# Designing a minibinder against ribosomal protein L30e

A site that mixes exposed aromatic rings with flexible, positively charged side chains sets a binder two tasks: it has to cover the greasy surface while leaving the nearby charges and backbone groups with partners or water. The target here was 50S ribosomal protein L30e from the TACK group of archaea, and the binder was a helical miniprotein of 79 residues. All structures and binding effects below were computed, and none of these binders was made or tested.

Target sequence: MEDEVRLAYSSGKVIIGYRKAVKYLKTGKEKPKAIVIAENMPSHMRDMILYLAKMSNVPVIKYPGKSIDLGRAVRKPFFVSTIVIIDPGESRILELAEQKEGS

Starting binder: GEEDDDADYEFTDEQLRKIYAVMAAFHRRYGDIGPSELDAAGYGFRARRVRRRYFRMLKERLSDEDYEVTSRYLMRLAQ

Predicted complex (target, then binder):
Amino acid sequence: MEDEVRLAYSSGKVIIGYRKAVKYLKTGKEKPKAIVIAENMPSHMRDMILYLAKMSNVPVIKYPGKSIDLGRAVRKPFFVSTIVIIDPGESRILELAEQKEGS
Amino acid sequence: GEEDDDADYEFTDEQLRKIYAVMAAFHRRYGDIGPSELDAAGYGFRARRVRRRYFRMLKERLSDEDYEVTSRYLMRLAQ
């Protein structure tokens, strides 16, 4: 999954970071394709993302790694808990996570 | 001015390796309270304290040059 996140970042359109993700979801401009969250995301932040994603019918993907691993995937010098996928580009991130919607 | 909001520049593999070692050490020492709360846009006093701890650890473990580049980058993102 790391390579697909990196490819989405390099070939698609993503928003990196919890604060930017919450702000984007509240403005409701372009509906994102998915939201990726880290395993160690604090519960109050995770609950906020889950709530906003539910209100906008956006699937949530649980990344199999911690915030340090997501930061590494997108080559950033900080922990990353949340990534909003606007355009997966050449990545198959949505296909690999097809079973993640709250069916 | 001379300073733009465009903070998207490439860190070298060597810089990232050193930074990820600091991040791993930070996570090990402070647990889940780590810099993921920096990404939360600093809700209250607690987020600011976490940020100070992270910058201190970066300063202690990086060269002066790497620290200056990294801290400048992070400060632009924390706004």
């Amino acid at each position: 999954m790391e390579d697909e996140v990196r490819l989405a970042y390099s070939s698609g359109k993503v928003i990196i970071g919890y604060r930017k993700a919450v702000k984007y979801l509240k403005t409701g401009k372009e509906k994102p394709k998915a939201i990726v969250i880290a395993e160690n995301m604090p519960s109050h932040m995770r609950d906020m993302i889950l709530y906003l994603a539910k209100m906008s019918n956006v699937p949530v993907i649980k990344y199999p790694g911690k915030s340090i691993d997501l930061g590494r995937a997108v080559r950033k010098p900080f922990f990353v808990s949340t990534i909003v996928i606007i355009d997966p580009g050449e990545s198959r991130i949505l296909e690999l996570a097809e079973q993640k919607e709250g069916s | 001015g001379e300073e733009d909001d465009d903070a998207d520049y490439e860190f070298t593999d060597e810089q990232l390796r050193k930074i990820y070692a600091v991040m791993a050490a930070f996570h090990r020492r402070y647990g889940d309270i780590g810099p993921s709360e920096l990404d939360a846009a600093g809700y209250g006093f607690r987020a600011r304290r976490v940020r100070r701890r992270y910058f201190r650890m970066l300063k202690e473990r990086l060269s002066d040059e790497d620290y200056e580049v990294t801290s400048r980058y992070l400060m632009r993102l924390a706004q």

In the starting model, the binder's first and fourth helices met the target loop carrying Pro77, Phe78 and Phe79, next to the target's Arg72, Arg75 and Lys76. The binder's second helix and the loop after it reached toward the target's Asn40 and Tyr18. In each round, a script made changes to the working design, meaning the best so far, and the result was compared with it. All changes refer to binder residues.

## The binder's helices around the target's aromatic loop

Round 1, D8V/H27W/A40V, scored about level with the starting design and was set aside. In the first helix, His27 had only grazed the target's Asn40 and Lys66, whereas the larger Trp27 rested against Lys66 and Phe79. Loop residue 40 gave up its contact with the target's Tyr18 and merely brushed Phe78, while position 8 stayed off the interface. A gain and a loss may have cancelled.

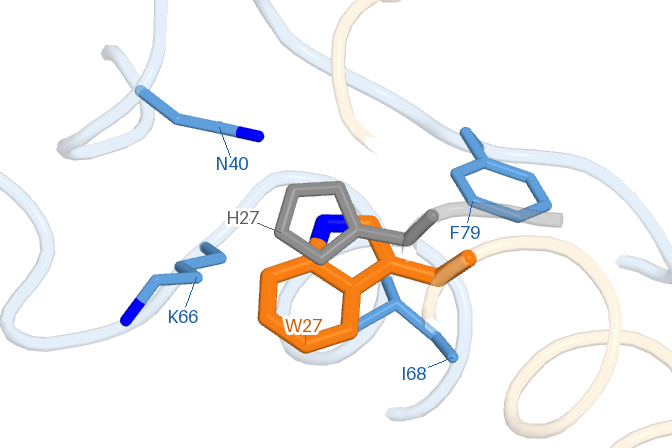
H27W with the target's Asn40, Lys66, Ile68 and Phe79; close-ups show the old side chain in gray, the new one in orange and target residues in blue. These views use one predicted model apiece and draw its polar contacts as dashes; the description keeps to bonds found in a majority of the models.

In round 2, I19M/L74F came out behind in the prediction. Met19 in the first helix still lay against the target's Pro77, and Phe74 in the fourth helix met Pro77 and Phe78 as leucine had. The unchanged contacts did not explain the loss, though the new shapes may have fitted less well.

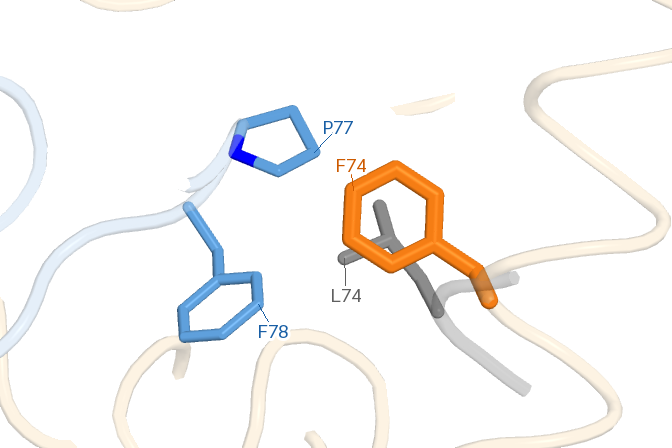
L74F beside the target's Pro77 and Phe78.

Round 3 introduced L16F/D39F/L77F, which was predicted to bind more weakly. Phe16 extended leucine's contact with the target's Arg75 to Arg72 and Lys76, and the binder's Phe39 and Phe77 both met the target's Phe78. However, the pose shifted. The binder's Tyr20 lost its hydrogen bond to the Lys76 backbone, bonding to Arg72 and touching Ile68 instead. The added rings may have displaced a better arrangement.

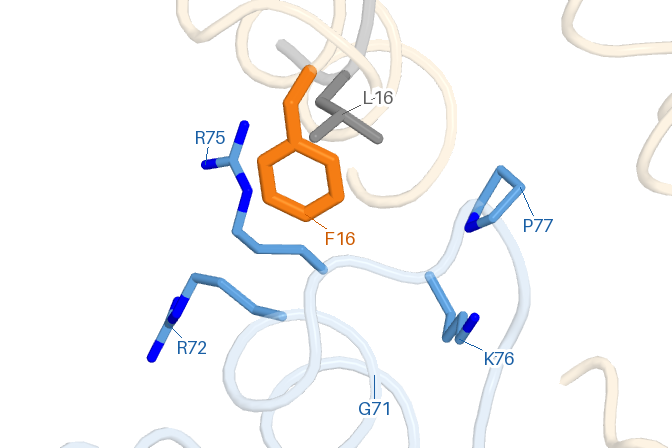
L16F with the target's Gly71, Arg72, Arg75, Lys76 and Pro77.

F11L/D32W/Y54F, in round 4, brought a large predicted loss, and the binder could no longer be placed reliably. Previously, Phe11 had covered the target's Pro77, Asp32 had sat against Asn40, and Tyr54 had hydrogen-bonded to the Pro77 backbone. The changes removed a ring, replaced a small acid with a bulky aromatic and deleted a hydroxyl. Any of these could have contributed.

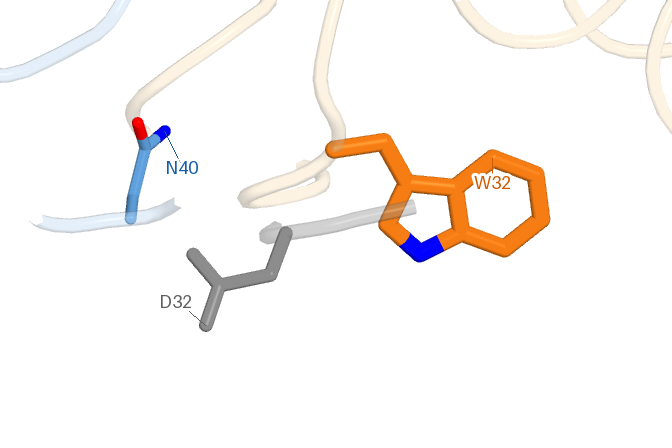
D32W and the target's Asn40.

Round 5 tried L16E/M23G in the first helix and scored far below the working design, again without a trustworthy pose. Met23 had reached across the target's Ile68, Pro77, Phe78 and Phe79. Glycine offered nothing to fill that space and tends to destabilize helices, which was a plausible cause. Replacing Leu16, which had lain along the target's Arg75, with an acid may also have mattered.

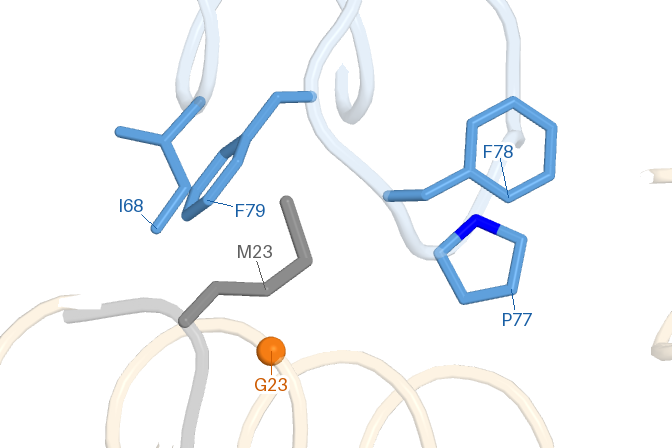
M23G among the target's Ile68, Pro77, Phe78 and Phe79.

## The second helix and its adjoining loop

With I33E/D39E, round 6 came out ahead in the prediction and became the working design. Asp39 had scarcely reached the target's Arg19. Glu39 settled against Tyr18, Val80 and Ser81, hydrogen-bonding to the backbones of Tyr18 and Ser81 and to the Ser81 side chain. Such donors suit a carboxylate well.

Nearby, the binder's Ser36 met the target's Pro42, Leu38 met Phe79, and the Ala40 backbone bonded to Arg19, although Tyr54 lost its bond to Pro77. Glu33 made no lasting contact, but an indirect contribution could not be excluded.

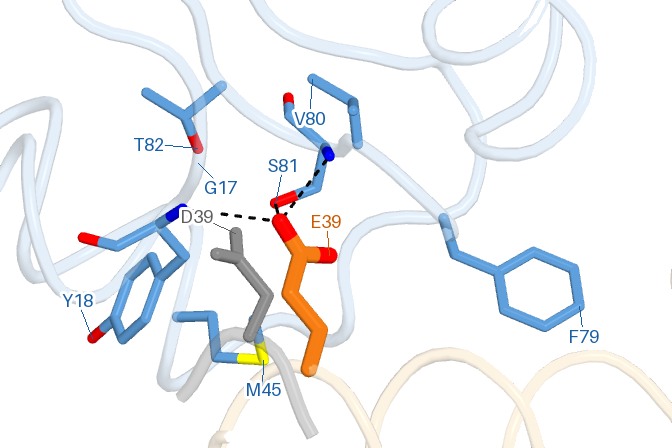
D39E with the target's Tyr18, Met45, Phe79, Val80 and Ser81.

Round 7, E39D/A40G, made no clear difference to the prediction and was not kept. Asp39 now reproduced the contacts of Glu39, suggesting that glutamate's extra length was not essential in this setting. Gly40 traded alanine's contacts with the target's Arg19 and Met45 for a bond between its backbone and that of Phe79. The binder's Tyr43 came away from Phe78.

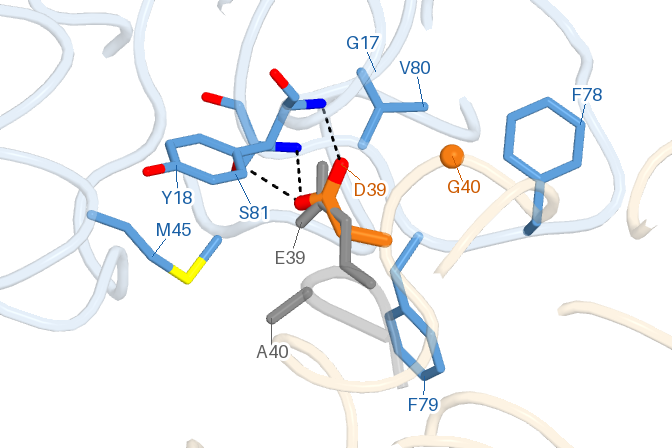
E39D/A40G with the target's Tyr18, Met45, Phe78, Phe79, Val80 and Ser81.

P35A/A40P produced a predicted gain in round 8 and was carried forward. Ala35 kept proline's contact with the target's Phe79, while Pro40 left Arg19 and Met45 to sit against Phe78. The binder's Leu16, His27 and Ser36 gained contacts with Pro77, Phe79 and Met45 respectively, as its Phe26 and Tyr43 drew away from the aromatic pair. Taking a proline out of a helix and putting one in a loop may have steadied the local shape.

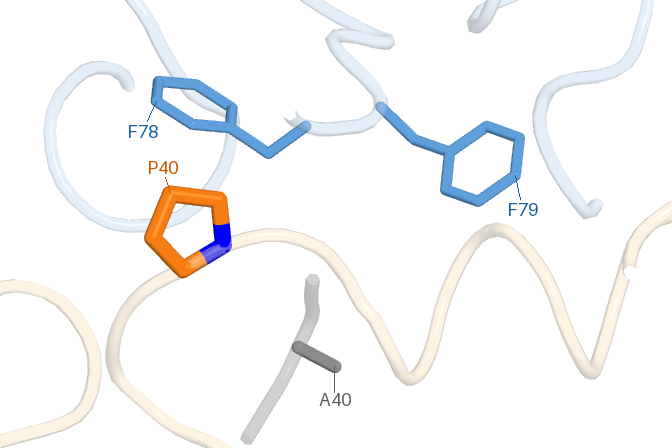
A40P beside the target's Phe78 and Phe79, with the old binder overlaid on the new pose.

In round 9, E3R/D32E was expected to hurt binding. Glu32 preserved aspartate's contact and hydrogen bond with the target's Asn40, while Arg3 lost the faint contact that Glu3 had made with Lys20. The binder's Ala41 gained a backbone bond to Arg19, but Leu16 left Pro77. That lost packing, or added positive charge near a basic surface, might have been responsible.

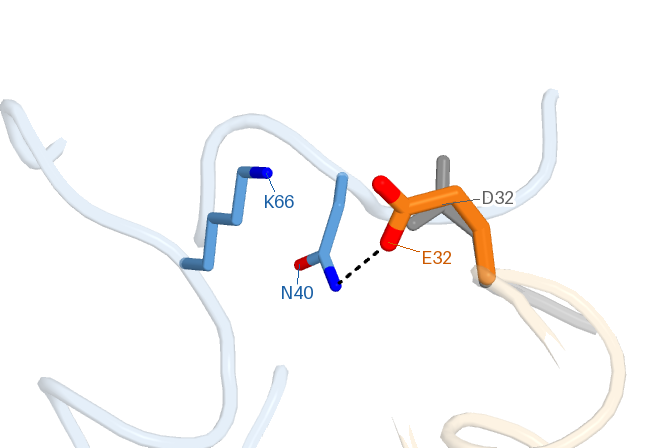
D32E with the target's Asn40 and Lys66.

## The proline of the target's loop and the flanking surfaces

Round 10, F26Y/Y43H/T70Y, scored above the working design and replaced it. Thr70 in the fourth helix had made no lasting contact, but Tyr70 lay against the target's Pro77 and hydrogen-bonded to its backbone. Tyrosine can both cover a proline ring and donate to an exposed carbonyl, making this a likely, though unisolated, source of the gain. Tyr26 sat clear of the target, His43 brushed Arg19, and the binder's Leu74 lost touch with Phe78.

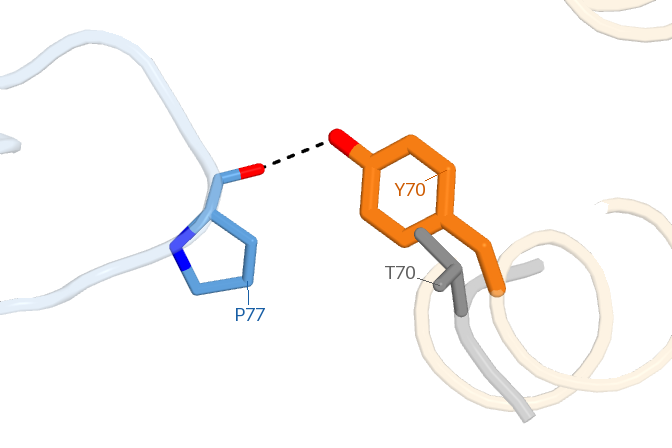
T70Y next to the target's Pro77.

A predicted loss followed E33I/Y73V in round 11. Ile33 made firmer contact with the target's Pro42 than glutamate had. In the fourth helix, however, Tyr73 had covered Pro77 and Phe78, and the short Val73 reached neither. Uncovering those rings probably outweighed the new contact.

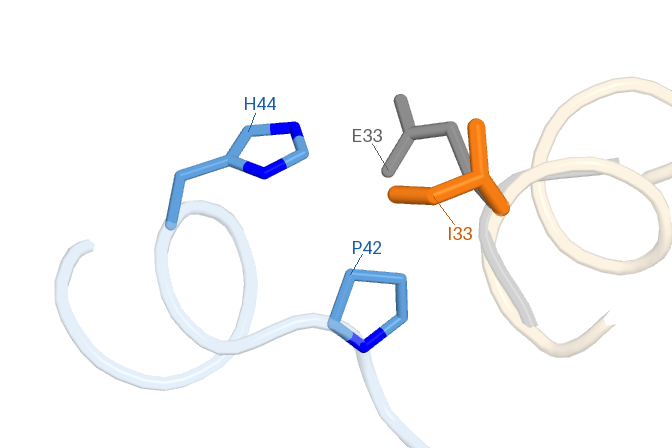
E33I near the target's Pro42 and His44.

Round 12 combined Y20F/D32E and fell behind in the prediction. Phe20 lay against the target's Ile68, Gly71 and Arg72, but without a hydroxyl it could not keep tyrosine's bond to the Lys76 backbone. Glu32 retained Asn40 and added a salt bridge to Lys66, while the binder's Ser36 left Met45. The missing hydrogen bond was a reasonable suspect, although D32E had also been part of the loss in round 9.

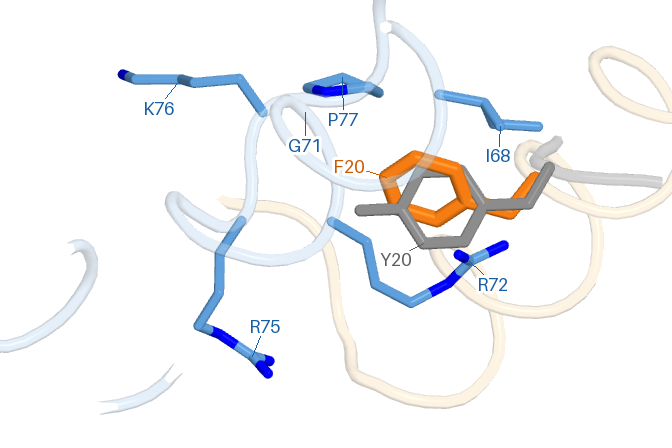
Y20F with the target's Ile68, Gly71, Arg72, Arg75, Lys76 and Pro77.

A35P/S36A/A41G, in round 13, was predicted to bind more weakly. Positions 35 and 36 kept their partners, the target's Phe79 and its Pro42 and Met45, while Gly41 loosened the contact with Arg19. The binder's His27 moved from Phe79 to Lys66, and Asp32 lost its hydrogen bond to Asn40. Proline's return may have subtly repositioned the second helix.

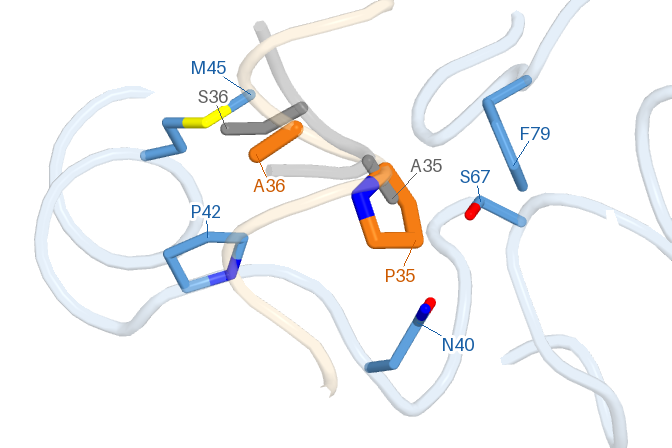
S36A/A35P with the target's Asn40, Pro42, Met45, Ser67 and Phe79.

## The amino-terminal tail and the target's basic edges

Round 14 brought E3I/D13E/Y73L, which scored below the working design. Glu13 did not maintain the salt bridge that Asp13 had formed with the target's Arg75, despite carrying the same charge. Leu73 still touched Phe78 but let go of Pro77, and position 3 stayed out of contact. Either lost interaction could have accounted for the result.

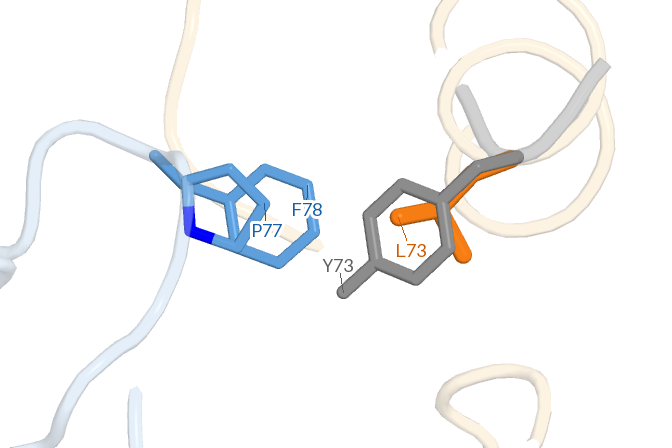
Y73L beside the target's Pro77 and Phe78.

In round 15, E3D/D4F/V50A was predicted to bind more tightly and became the working design. Phe4 in the tail only grazed the target's Lys20, and neither position 3 nor position 50, in the third helix, held a contact before or after. The contacts offered no real explanation for this gain.

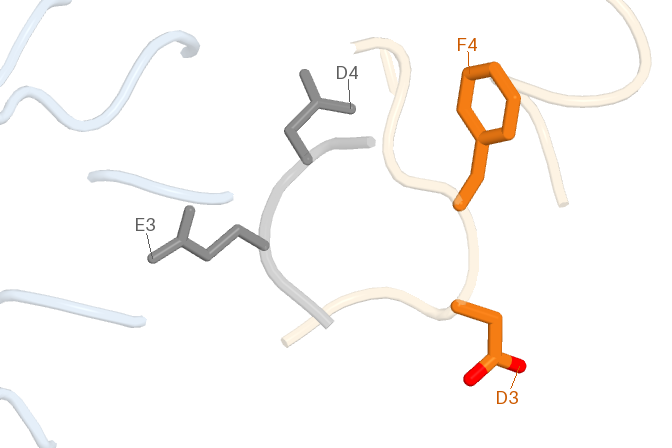
D4F/E3D, with the old binder overlaid on the new pose and no target residue near enough to be drawn.

A35T/A41G/R46A left the prediction essentially unchanged in round 16 and was not adopted. Thr35 met the target's Phe79 as alanine had, and position 46 remained off the interface. Gly41 loosened its hold on Arg19, the binder's His43 lost a hydrogen bond to that arginine, and His27 moved from Phe79 to Lys66. These contacts appeared to be negotiable, which also made A41G a less likely cause of the loss in round 13.

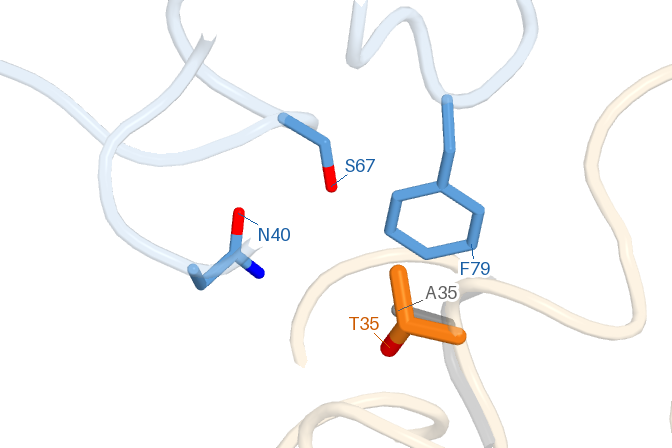
A35T with the target's Asn40, Ser67 and Phe79.

Round 17, A24M/H43R/Y73L, was expected to hurt. Met24 made fuller contact with the target's Ile68, and the binder's Leu16 met Arg75. Against that, Arg43 gave up histidine's hydrogen bond to Arg19 and put like charges near each other, Leu73 held neither Pro77 nor Phe78, and the binder's Asp6 lost its salt bridge to Lys76. As in rounds 11 and 14, the loss accompanied removal of the Tyr73 ring.

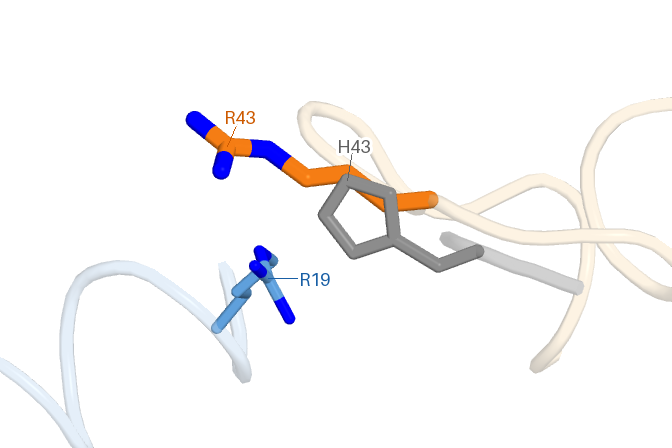
H43R near the target's Arg19.

## The surface around the target's serine

L38W/E39R came out behind in round 18's prediction. Trp38 spread over the target's Phe78 as well as Phe79, but Arg39 abandoned glutamate's hydrogen bonds to Ser81 and only skimmed Arg19. The binder's Ser36, Pro40 and Ala41 also lost their contacts, while Tyr26 gained Phe79 and Asp32 paired with Lys66. A positive side chain probably could not stand in for a hydrogen-bond acceptor here.

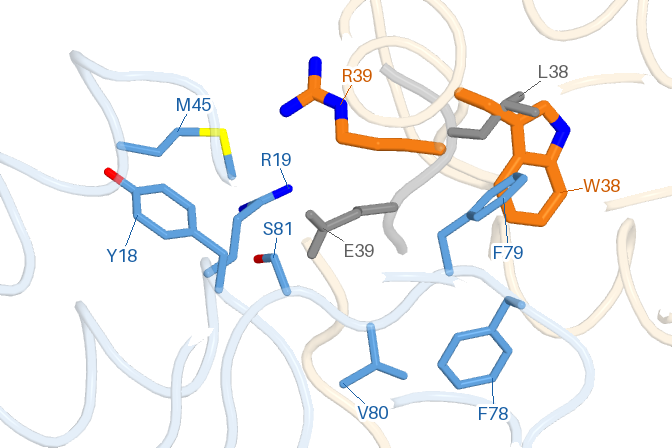
E39R/L38W with the target's Tyr18, Arg19, Met45, Phe78, Phe79, Val80 and Ser81.

Round 19, D6P/E39F, gave a predicted loss. Phe39 lay against the target's Phe78 and Phe79 but could not hydrogen-bond to Ser81, and Pro6 forfeited the salt bridge to Lys76. The binder's Tyr26 gained Phe79, while Pro40 left Phe78 and Ala41 left Arg19. Extra aromatic contact apparently did not repay the lost polar pairings.

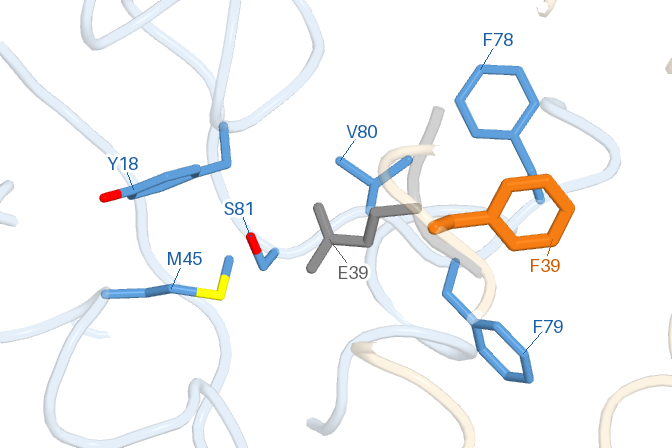
E39F with the target's Tyr18, Met45, Phe78, Phe79, Val80 and Ser81.

## What the site favored

The best design overall came from round 15 and carried the changes from rounds 6, 8, 10 and 15. It scored far above the starting binder in the prediction, with a confidently modelled interface.

Final binder: GEDFDDADYEFTDEQLRKIYAVMAAYHRRYGDEGASELEPAGHGFRARRARRRYFRMLKERLSDEDYEVYSRYLMRLAQ

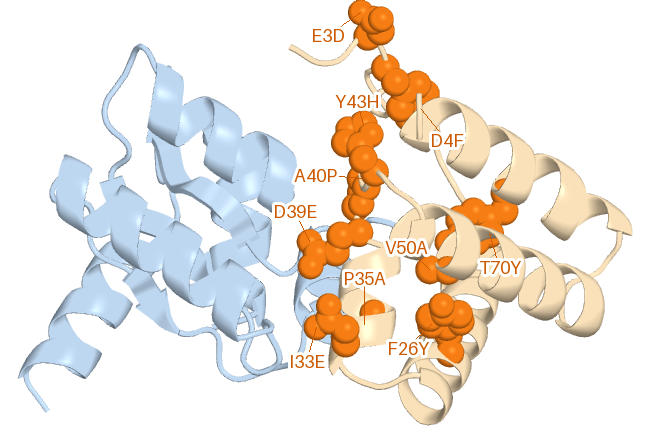
The final complex, with the target in pale blue, the binder in pale orange and side chains that differ from the start as orange spheres.

The predictions favored a close-fitting cover over the target's Pro77, Phe78 and Phe79, though every round combined changes, so preferences at single positions remained inferences. The binder's Met23 spanned this patch. Phe11, Leu16 and Ile19 surrounded Pro77, Pro40 and Leu77 met Phe78, and His27, Ala35 and Leu38 met Phe79. An aromatic ring was preferred at binder position 73, where every design with valine or leucine scored lower.

Around that core, the predictions favored polar groups with definite partners. Tyrosines at binder positions 20 and 70 combined packing with hydrogen bonds to the target's Lys76 and Pro77 backbones. Position 39 suited an acid facing Ser81, with glutamate and aspartate both accommodated. The binder's Asp6, Asp13 and Asp32 paired with the target's Lys76, Arg75 and Asn40.

The changes to avoid, on these predictions, were stripping the side chain from position 23, removing the Tyr20 hydroxyl, lengthening Asp32, placing arginine near the target's Arg19 and trading the acid at position 39 for a ring. Larger hydrophobic side chains often made more contact without any predicted gain, particularly when an existing hydrogen bond was lost along the way.